The target is an N-acetyltransferase domain-containing protein.

Target sequence: MRSSDIVICYGQAVLDLADELVDAYADVFSAPPWNEDAETIRQFSVRLQADSRRRGFRTALAQSAAGIDGFATGWITPAAFPKDRGYAQVAAQLGPARVRELLTGALEIDELAVRPYARGRGTGRALLTEITADAPDGRAWLLTSRLATDTVATYRRLGWHEVAPRTDTRTGVIVFLSPDHPGR

Starting binder: SLEEELEEILREYRDPEEIAEAVFPLLYNDGMTIREIIEIYKRQGGDDYEELKQAAERILREARIIAFIA

This is the structural model for those sequences.
């Protein structure tokens, strides 16, 4: 079985492949459970352009003869920690000191997606490994839903470390630190 | 059926946040849509359908980092 090659594009370099990336995005996110409509899929392209200008933006691309099999995006978490919905839950769970210590200046993984035909081959693991290889001081992080229990179990099996919240809450997100994160 | 499972959840829970959490497996694993859930909720006499919709959308959005790994 032929595995995908992983390529890292920094900053706006990925925009040369935007159409191919939109195809991969659509294949994943138009399907259940996401069921994103055509307008939401088109907005991914707009979002990609904006995100490509973020400090440290990079895209890992899994490529094969079939095109882009999967991708991951990430950027450097700014010192002024965002306050919108998911980030607010992170800040509440960790508190400002741990946000500064663990997350600020680290590589945050924004999206990770593997097309259905390419799953079961380790592509997602390879994407995560490659996009985090140059994380500042080995520091990368992501968040996901506590309710996505298969996803949570997968990150645990890959050696990612859950940050324990300050309070025992049933909030929707879990913060994971990369395996080599020194603050784990 | 998925609809019967949903109806049982709606009989058990009244708080929109609790409903959204309880129905998440139907959305995430079984392909039921938020629209279908809201339609059934309304048919069962649910008044808080905007709150339920918003909670389900939030939870699904929070699960967007997809680990299709292995």
């Amino acid at each position: 079985m032929r595995s995908s090659d992983i390529v890292i594009c920094y900053g706006q370099a990925v925009l040369d492949l935007a159409d191919e990336l939109v195809d991969a995005y659509a294949d994943v996110f138009s399907a259940p459970p996401w069921n994103e409509d055509a307008e939401t899929i088109r907005q991914f392209s707009v979002r990609l352009q904006a995100d490509s200008r973020r400090r440290g933006f990079r895209t890992a691309l899994a490529q094969s003869a079939a095109g882009i099999d999967g991708f991951a995006t990430g950027w450097i978490t700014p010192a002024a920690f965002p306050k919108d919905r998911g980030y607010a839950q992170v800040a509440a769970q960790l508190g400002p000191a741990r946000v500064r210590e663990l997350l600020t200046g680290a590589l945050e993984i924004d999206e990770l997606a593997v097309r259905p035909y390419a799953r079961g081959r380790g592509t997602g693991r390879a994407l995560l490994t490659e996009i985090t290889a140059d994380a500042p001081d080995g520091r990368a992080w992501l968040l996901t839903s506590r309710l996505a229990t298969d996803t949570v179990a997968t990150y645990r099996r890959l050696g990612w470390h859950e940050v324990a919240p300050r309070t025992d809450t049933r909030t929707g997100v879990i913060v994971f630190l990369s395996p080599d994160h020194p603050g784990r | 059926s998925l609809e019967e499972e949903l109806e049982e959840i709606l009989r058990e829970y009244r708080d929109p946040e609790e409903i959204a959490e309880a129905v998440f497996p139907l959305l995430y694993n079984d392909g039921m849509t938020i629209r279908e859930i809201i339609e059934i909720y309304k048919r069962q006499g649910g008044d808080d359908y905007e709150e339920l919709k918003q909670a389900a959308e939030r939870i699904l959005r929070e699960a967007r980092i997809i680990a299709f790994i292995a």

Every structure here is predicted, and every verdict on binding comes from scoring those models rather than from measurement.

Round 1. Binder residues Glu21 and Phe24, in helix 2, both rest against target Leu147. What does p.Glu21Arg + p.Phe24Leu do?

Prediction: The pair is computed to be unfavorable, and the starting design remains the current lead. No reliable pose emerges, and either the charge reversal or the lost ring could be responsible.

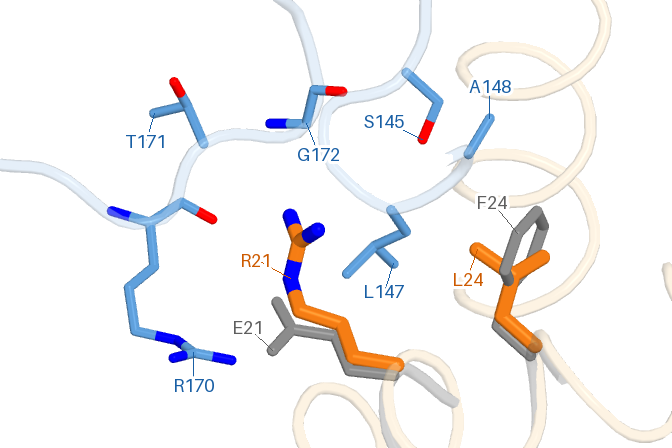
Swaps p.Glu21Arg + p.Phe24Leu are overlaid on the earlier pose near target Leu147, with old side chains gray, new ones orange and target residues blue. Here and below, any dashes link polar atoms that lie close in one sampled model; only those that persist from model to model count as bonds in the text.

Round 2. In helix 4, binder Leu60 lies against target Pro33 and Trp34. How does p.Leu60Asp fare?

Prediction: It is inferior by the score, with no dependable placement. These nonpolar rings probably make poor partners for a carboxylate.

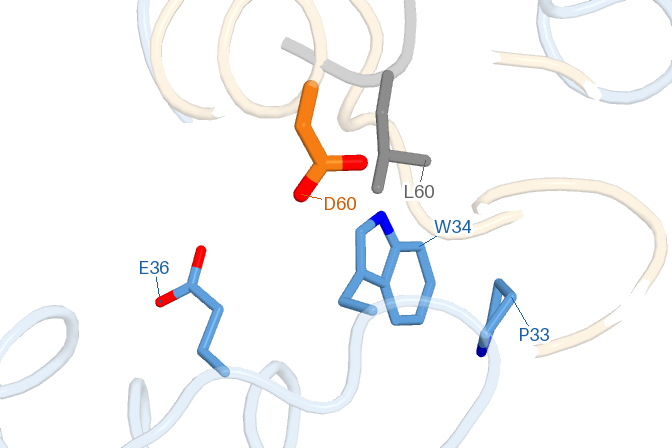
Swap p.Leu60Asp appears beside target Pro33, Trp34 and Glu36.

Round 3. Binder Leu60 covers those rings, Ala63 grazes target Trp34, Thr144, Ser145 and Ala148, and the binder's terminal Ala70 brushes target Gly120 and Gly122. What about p.Leu60Phe + p.Ala63Asn + p.Ala70Tyr?

Prediction: The combination is computed to be unfavorable. Three larger side chains may crowd the site, but the pose is too uncertain to show where.

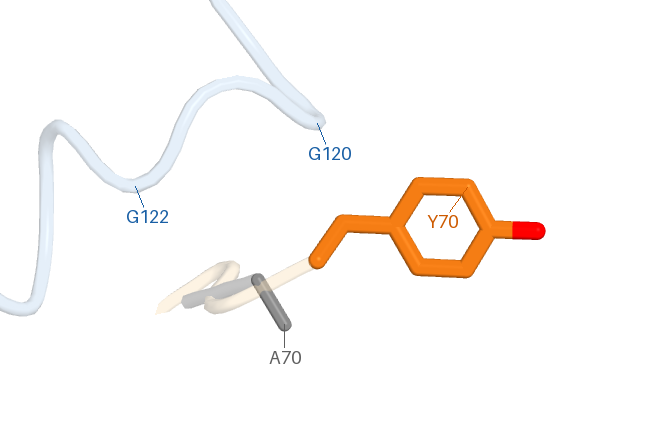
Swap p.Ala70Tyr is drawn with target Gly120 and Gly122.

Round 4. With binder Leu60 on target Pro33 and Trp34, and binder Ala63 only lightly engaged, what follows from p.Leu60Gly + p.Ala63Tyr?

Prediction: By the score this is inferior, and its contacts are unresolved. Glycine may cost packing and helix stability, while tyrosine may not fit.

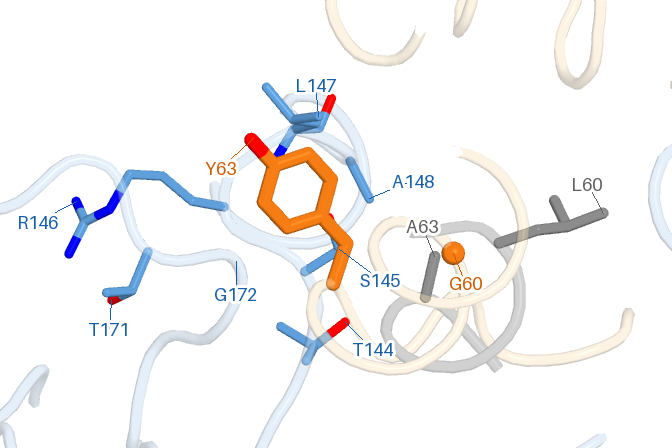
Swaps p.Leu60Gly + p.Ala63Tyr are overlaid on the earlier pose near target Thr144 to Ala148.

Round 5. Binder Tyr28, in helix 2, meets target Pro33, Trp34 and Ala148 and hydrogen-bonds to Thr151. How does p.Tyr28Ile compare?

Prediction: The swap is computed to be unfavorable and gives no trustworthy pose. Isoleucine stays hydrophobic, so tyrosine's reach, ring or hydroxyl probably matters.

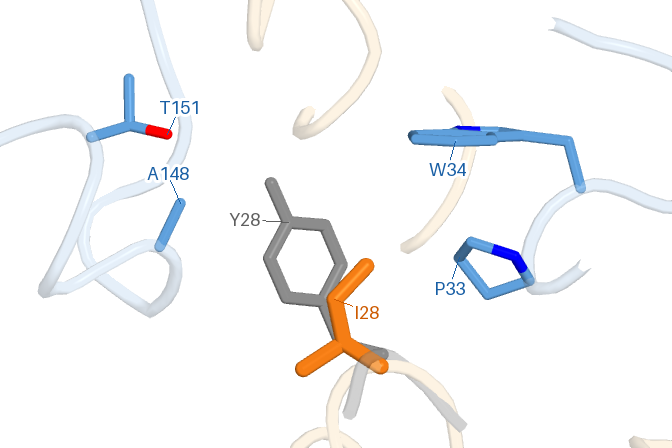
Swap p.Tyr28Ile appears among target Pro33, Trp34, Ala148 and Thr151.

Round 6. Binder Glu62, in helix 4, hydrogen-bonds to target Gln89 and Ser145 and touches Val173. In the binder's tail, Phe68 leans on target Arg119. What comes of p.Glu62Leu + p.Phe68Gly?

Prediction: The score is about level, so neither swap is kept. In a shifted pose, Leu62 meets target Leu143 and Ser145, with backbone bonds to Thr144 and Ser145, while Gly68 only grazes target Arg119. Gains may offset losses.

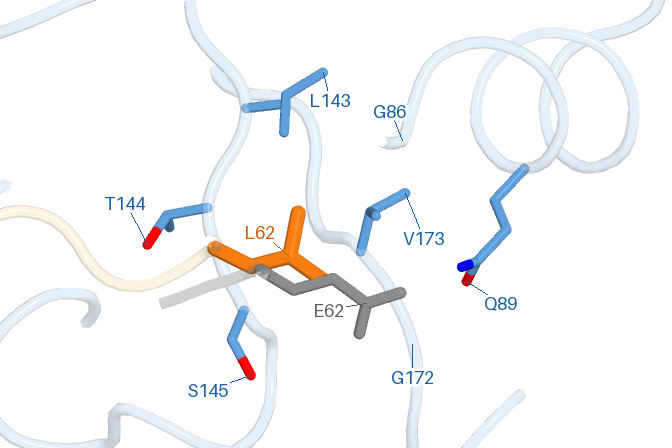
Swap p.Glu62Leu is shown with target Gln89, Leu143 and Ser145.

Round 7. Binder Phe24 contacts target Leu147, binder Leu27 skims target Pro33, and binder Glu62 bonds to target Gln89. What does p.Phe24Ser + p.Leu27His + p.Glu62Arg bring?

Prediction: The variant is inferior by the score and cannot be placed reliably. Lost aromatic packing or repulsion from target Arg85 could contribute.

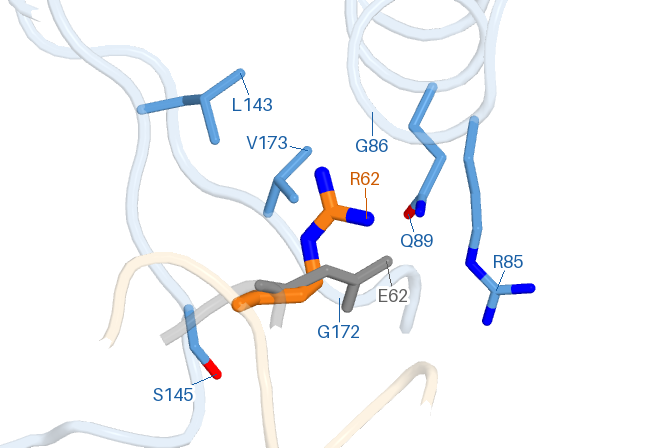
Swap p.Glu62Arg is overlaid on the earlier pose near target Arg85 and Gln89.

Round 8. Binder Ile59, in helix 4, sits against target Leu147. What happens with p.Ile59Lys?

Prediction: It is computed to be roughly neutral and is not adopted. Lysine hardly reaches target Leu147, suggesting that this particular contact contributes little.

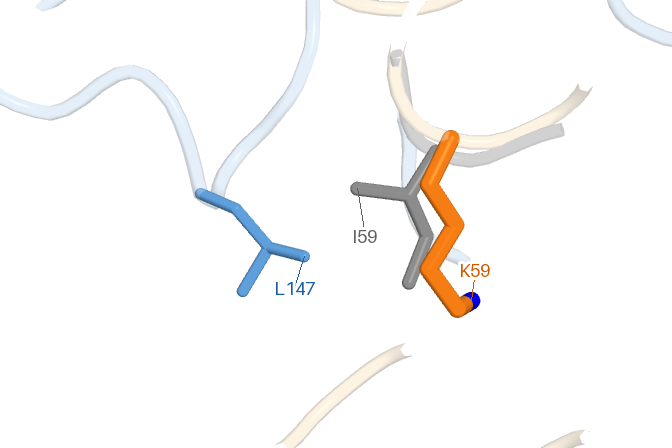
Swap p.Ile59Lys appears beside target Leu147.

Round 9. Binder Glu21 and Phe68 touch target Leu147 and Arg119 respectively, while binder Ala63 makes glancing contacts. What about p.Glu21Leu + p.Ala63Arg + p.Phe68Val?

Prediction: This set is computed to be unfavorable, with an uncertain pose. All three variants enlarging Ala63 have lost ground, hinting at limited room, though none changes it alone.

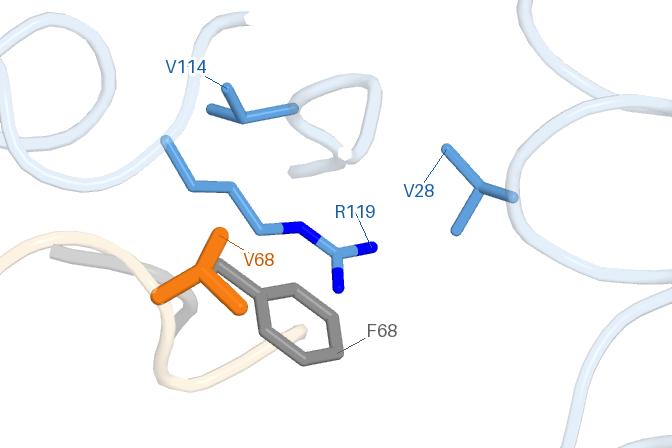
Swap p.Phe68Val is drawn with target Val28, Val114 and Arg119.

Round 10. Binder Arg58 and Arg61, in helix 4, sit near the similarly charged target Arg85. The tail's Ile69 touches target Arg125, Thr154 and Leu158. How does p.Arg58Glu + p.Arg61Lys + p.Ile69Leu fare?

Prediction: It roughly ties, and the current lead stays. Binder Glu58 and Glu62 form salt bridges with target Arg85, binder Lys61 has no steady partner, and Leu69 meets target Leu112, Gly124, Thr154 and Tyr155. These contacts do not explain the lack of gain.

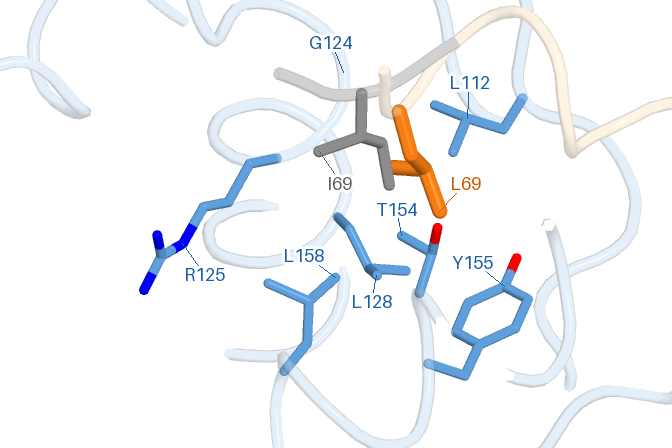
Swap p.Ile69Leu appears among target Leu112, Thr154, Tyr155 and Leu158.

Round 11. Binder Arg64, ending helix 4, lies against target Tyr25, Phe29 and Trp34 and forms salt bridges with Glu36 and Glu111. Binder Leu27 skims target Pro33, and binder Phe68 meets target Arg119. What does p.Leu27Gly + p.Arg64Asn + p.Phe68Tyr do?

Prediction: The result is inferior by the score, without a credible pose. Short, neutral asparagine cannot keep those salt bridges, although the other swaps may also matter.

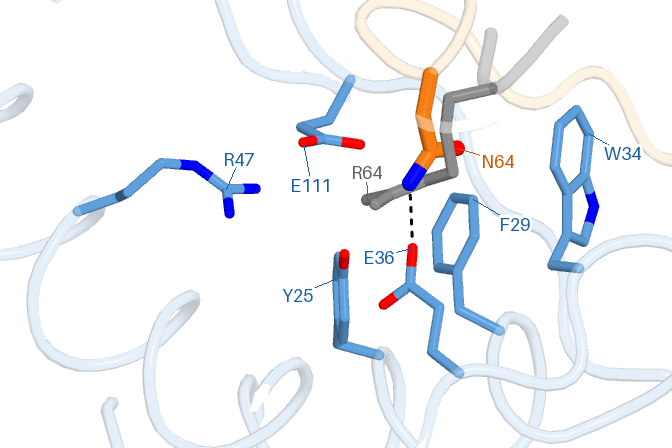
Swap p.Arg64Asn is shown with target Tyr25, Trp34, Glu36 and Glu111.

Round 12. Binder Tyr28 still spans target Pro33, Trp34, Ala148 and Thr151. What is the effect of p.Tyr28Arg?

Prediction: Arginine is computed to be unfavorable, and its placement is unclear. Length and hydrogen-bond donors apparently do not substitute for an uncharged aromatic ring.

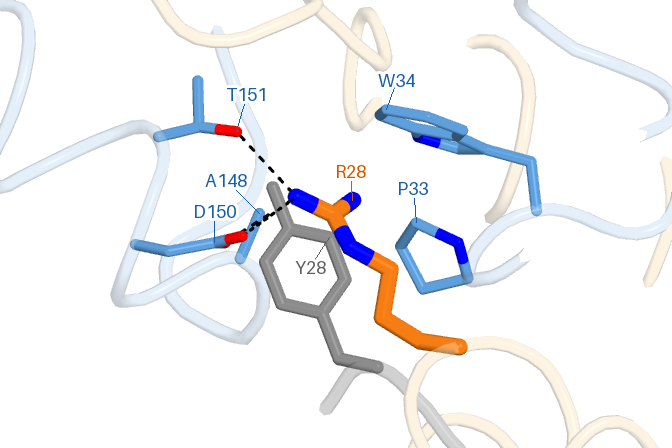
Swap p.Tyr28Arg appears near target Pro33, Trp34, Asp150 and Thr151.

Round 13. Binder Arg64 occupies its aromatic, acidic pocket, and the tail's Ala67 touches target Tyr155. How does p.Arg64Asn + p.Ala67Asn compare?

Prediction: By the score the pair is inferior, and no firm pose results. Asn64 is shared with round 11, which casts suspicion on it without isolating it.

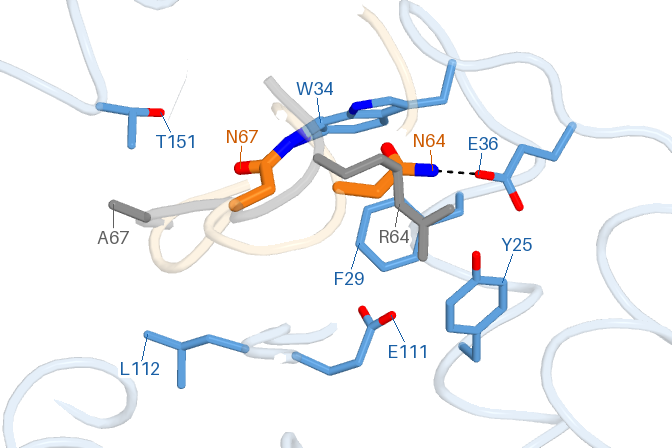
Swaps p.Arg64Asn + p.Ala67Asn are drawn with target Trp34, Glu111 and Leu112.

Round 14. Binder Ile59 touches target Leu147. Binder Ile66 meets target Phe29 and Trp34 and pairs backbones with Leu112, while binder Ile69 contacts target Arg125, Thr154 and Leu158. What comes of p.Ile59Leu + p.Ile66Ser + p.Ile69Phe?

Prediction: The trio is computed to be favorable and becomes the current lead. Leu59 keeps target Leu147, Ser66 meets target Thr151, and Phe69 lies against target Thr154, Tyr155 and Leu158, though binder Leu60 loses target Trp34. The new ring may fill its patch better, but no single swap can be credited.

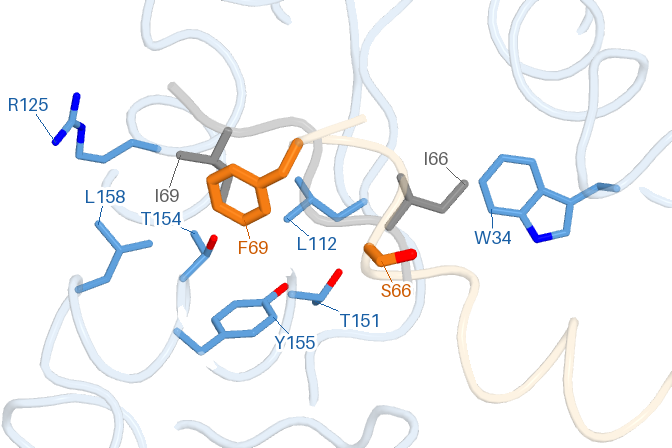
Swaps p.Ile66Ser + p.Ile69Phe appear with target Thr151, Thr154, Tyr155 and Leu158.

Round 15. Binder Phe24 rests on target Leu147, binder Glu62 bonds to target Gln89, and binder Arg64 bridges target Glu36 and Glu111. What about p.Phe24Trp + p.Glu62Ser + p.Arg64Tyr?

Prediction: It is far inferior by the score, with no convincing pose. Two bulky rings and the loss of the salt bridges may be more than the site accommodates.

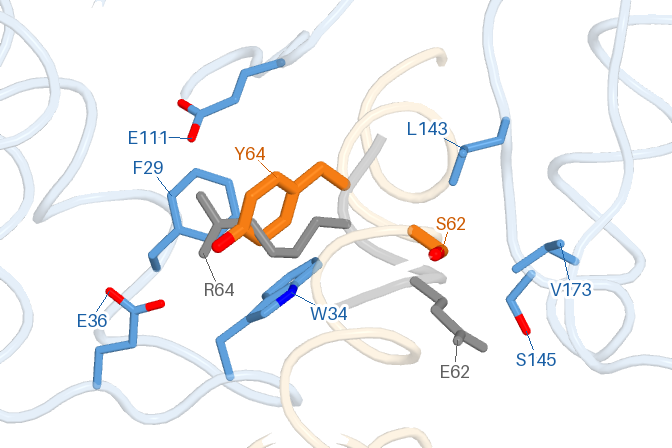
Swaps p.Glu62Ser + p.Arg64Tyr are shown with target Trp34, Glu111 and Ser145.

Round 16. Binder Glu62 still engages target Gln89, Ser145 and Val173, and binder Arg64 its pocket of rings and glutamates. What does p.Glu62Leu + p.Arg64His do?

Prediction: Superior by the score, both swaps join the current lead. Leu62 lies along target Leu143, Thr144 and Ser145. His64 retains the aromatic neighbors and hydrogen-bonds to target Glu36 and Glu111, suggesting that salt bridges are dispensable. Helix 2 gains contacts, while binder Leu59 loses target Leu147 and binder Phe69 loses target Leu158. Leu62 also featured in the round 6 tie, but neither swap is tested alone.

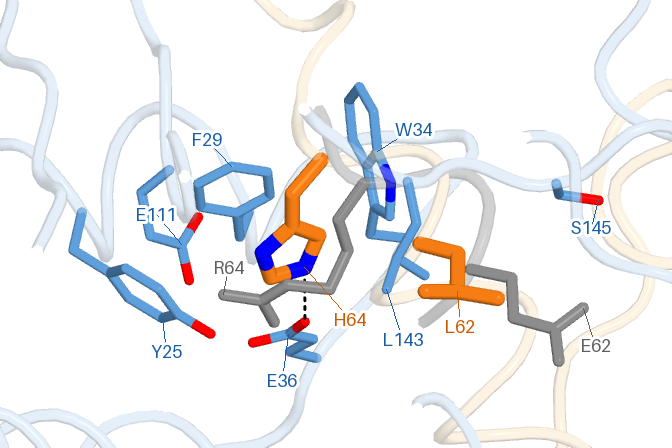
Swaps p.Glu62Leu + p.Arg64His appear among target Tyr25, Glu36, Glu111 and Leu143.

Round 17. Binder Glu17, in helix 2, just brushes target Arg85. How does p.Glu17Gln fare?

Prediction: The score is essentially unchanged, and the swap is dropped. Gln17 finds no steady partner, and binder Glu21 loses a salt bridge to target Arg170, so both interactions seem peripheral.

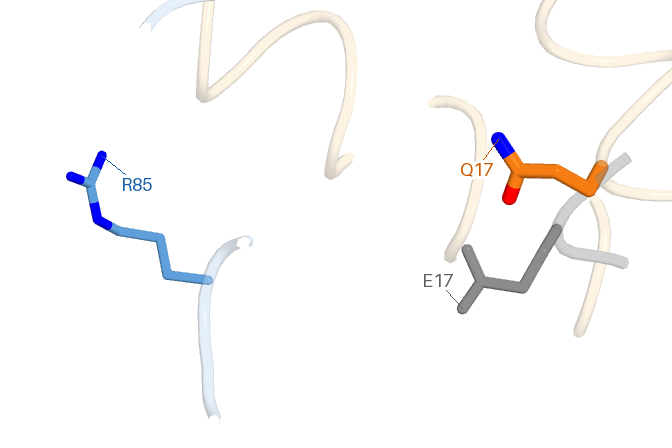
Swap p.Glu17Gln is drawn with target Arg85.

Round 18. Binder Ala70, at the tail's tip, now lightly touches target Arg119. What happens with p.Ala70Asp?

Prediction: The swap is computed to be strongly favorable and is kept. The pose shifts, and Asp70 makes backbone hydrogen bonds with the backbone of target Gly122, Thr123 and Gly124. These lie at the start of a helix, where exposed amide groups often welcome negative charge, which may explain the gain. Elsewhere, binder Leu59 regains target Leu147, and binder Glu21 trades target Leu147 and Arg170 for Thr171.

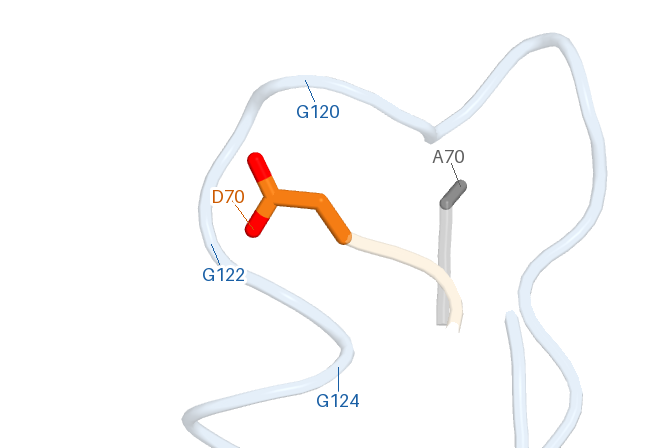
Swap p.Ala70Asp appears near target Gly120, Gly122 and Gly124, with the old binder overlaid on the new pose.

The best design, far superior to the start by the score, combines the swaps of rounds 14, 16 and 18: SLEEELEEILREYRDPEEIAEAVFPLLYNDGMTIREIIEIYKRQGGDDYEELKQAAERLLRLAHISAFFD

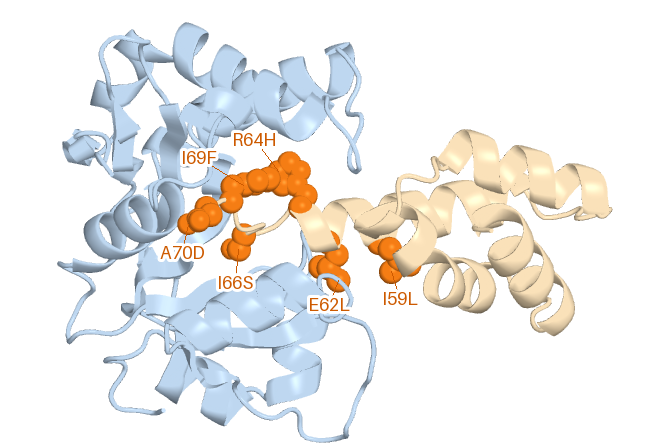
The whole final complex shows the target in pale blue, the binder in pale orange and the changed side chains as orange spheres.

The predictions favor a binder whose helix 4 and tail carry most of the interface. The clearest single gain is aspartate at binder position 70, beside the target's glycine-rich loop. In the confidently modelled final pose, small, polar Ser66 hydrogen-bonds to the backbone of target Ile109, Asp110 and Leu143. Two binder rings fill largely hydrophobic patches: Phe68 now lies against target Thr154, Tyr155 and Leu158, and Phe69 against target Val28, Phe29, Trp34 and Val114.

Further back on the binder, the predictions favor leucine at 62 together with histidine at 64, which can both pack against rings and hydrogen-bond to glutamates. They also favor keeping tyrosine at 28 and nonpolar leucine at 60 near target Pro33, while binder Phe24 and Leu59 cover target Leu147. They argue against aspartate at 60 and against isoleucine or arginine at 28. Less certainly, since these swaps always come with others, they discourage enlarging Ala63, replacing Phe24, or putting asparagine or tyrosine at 64.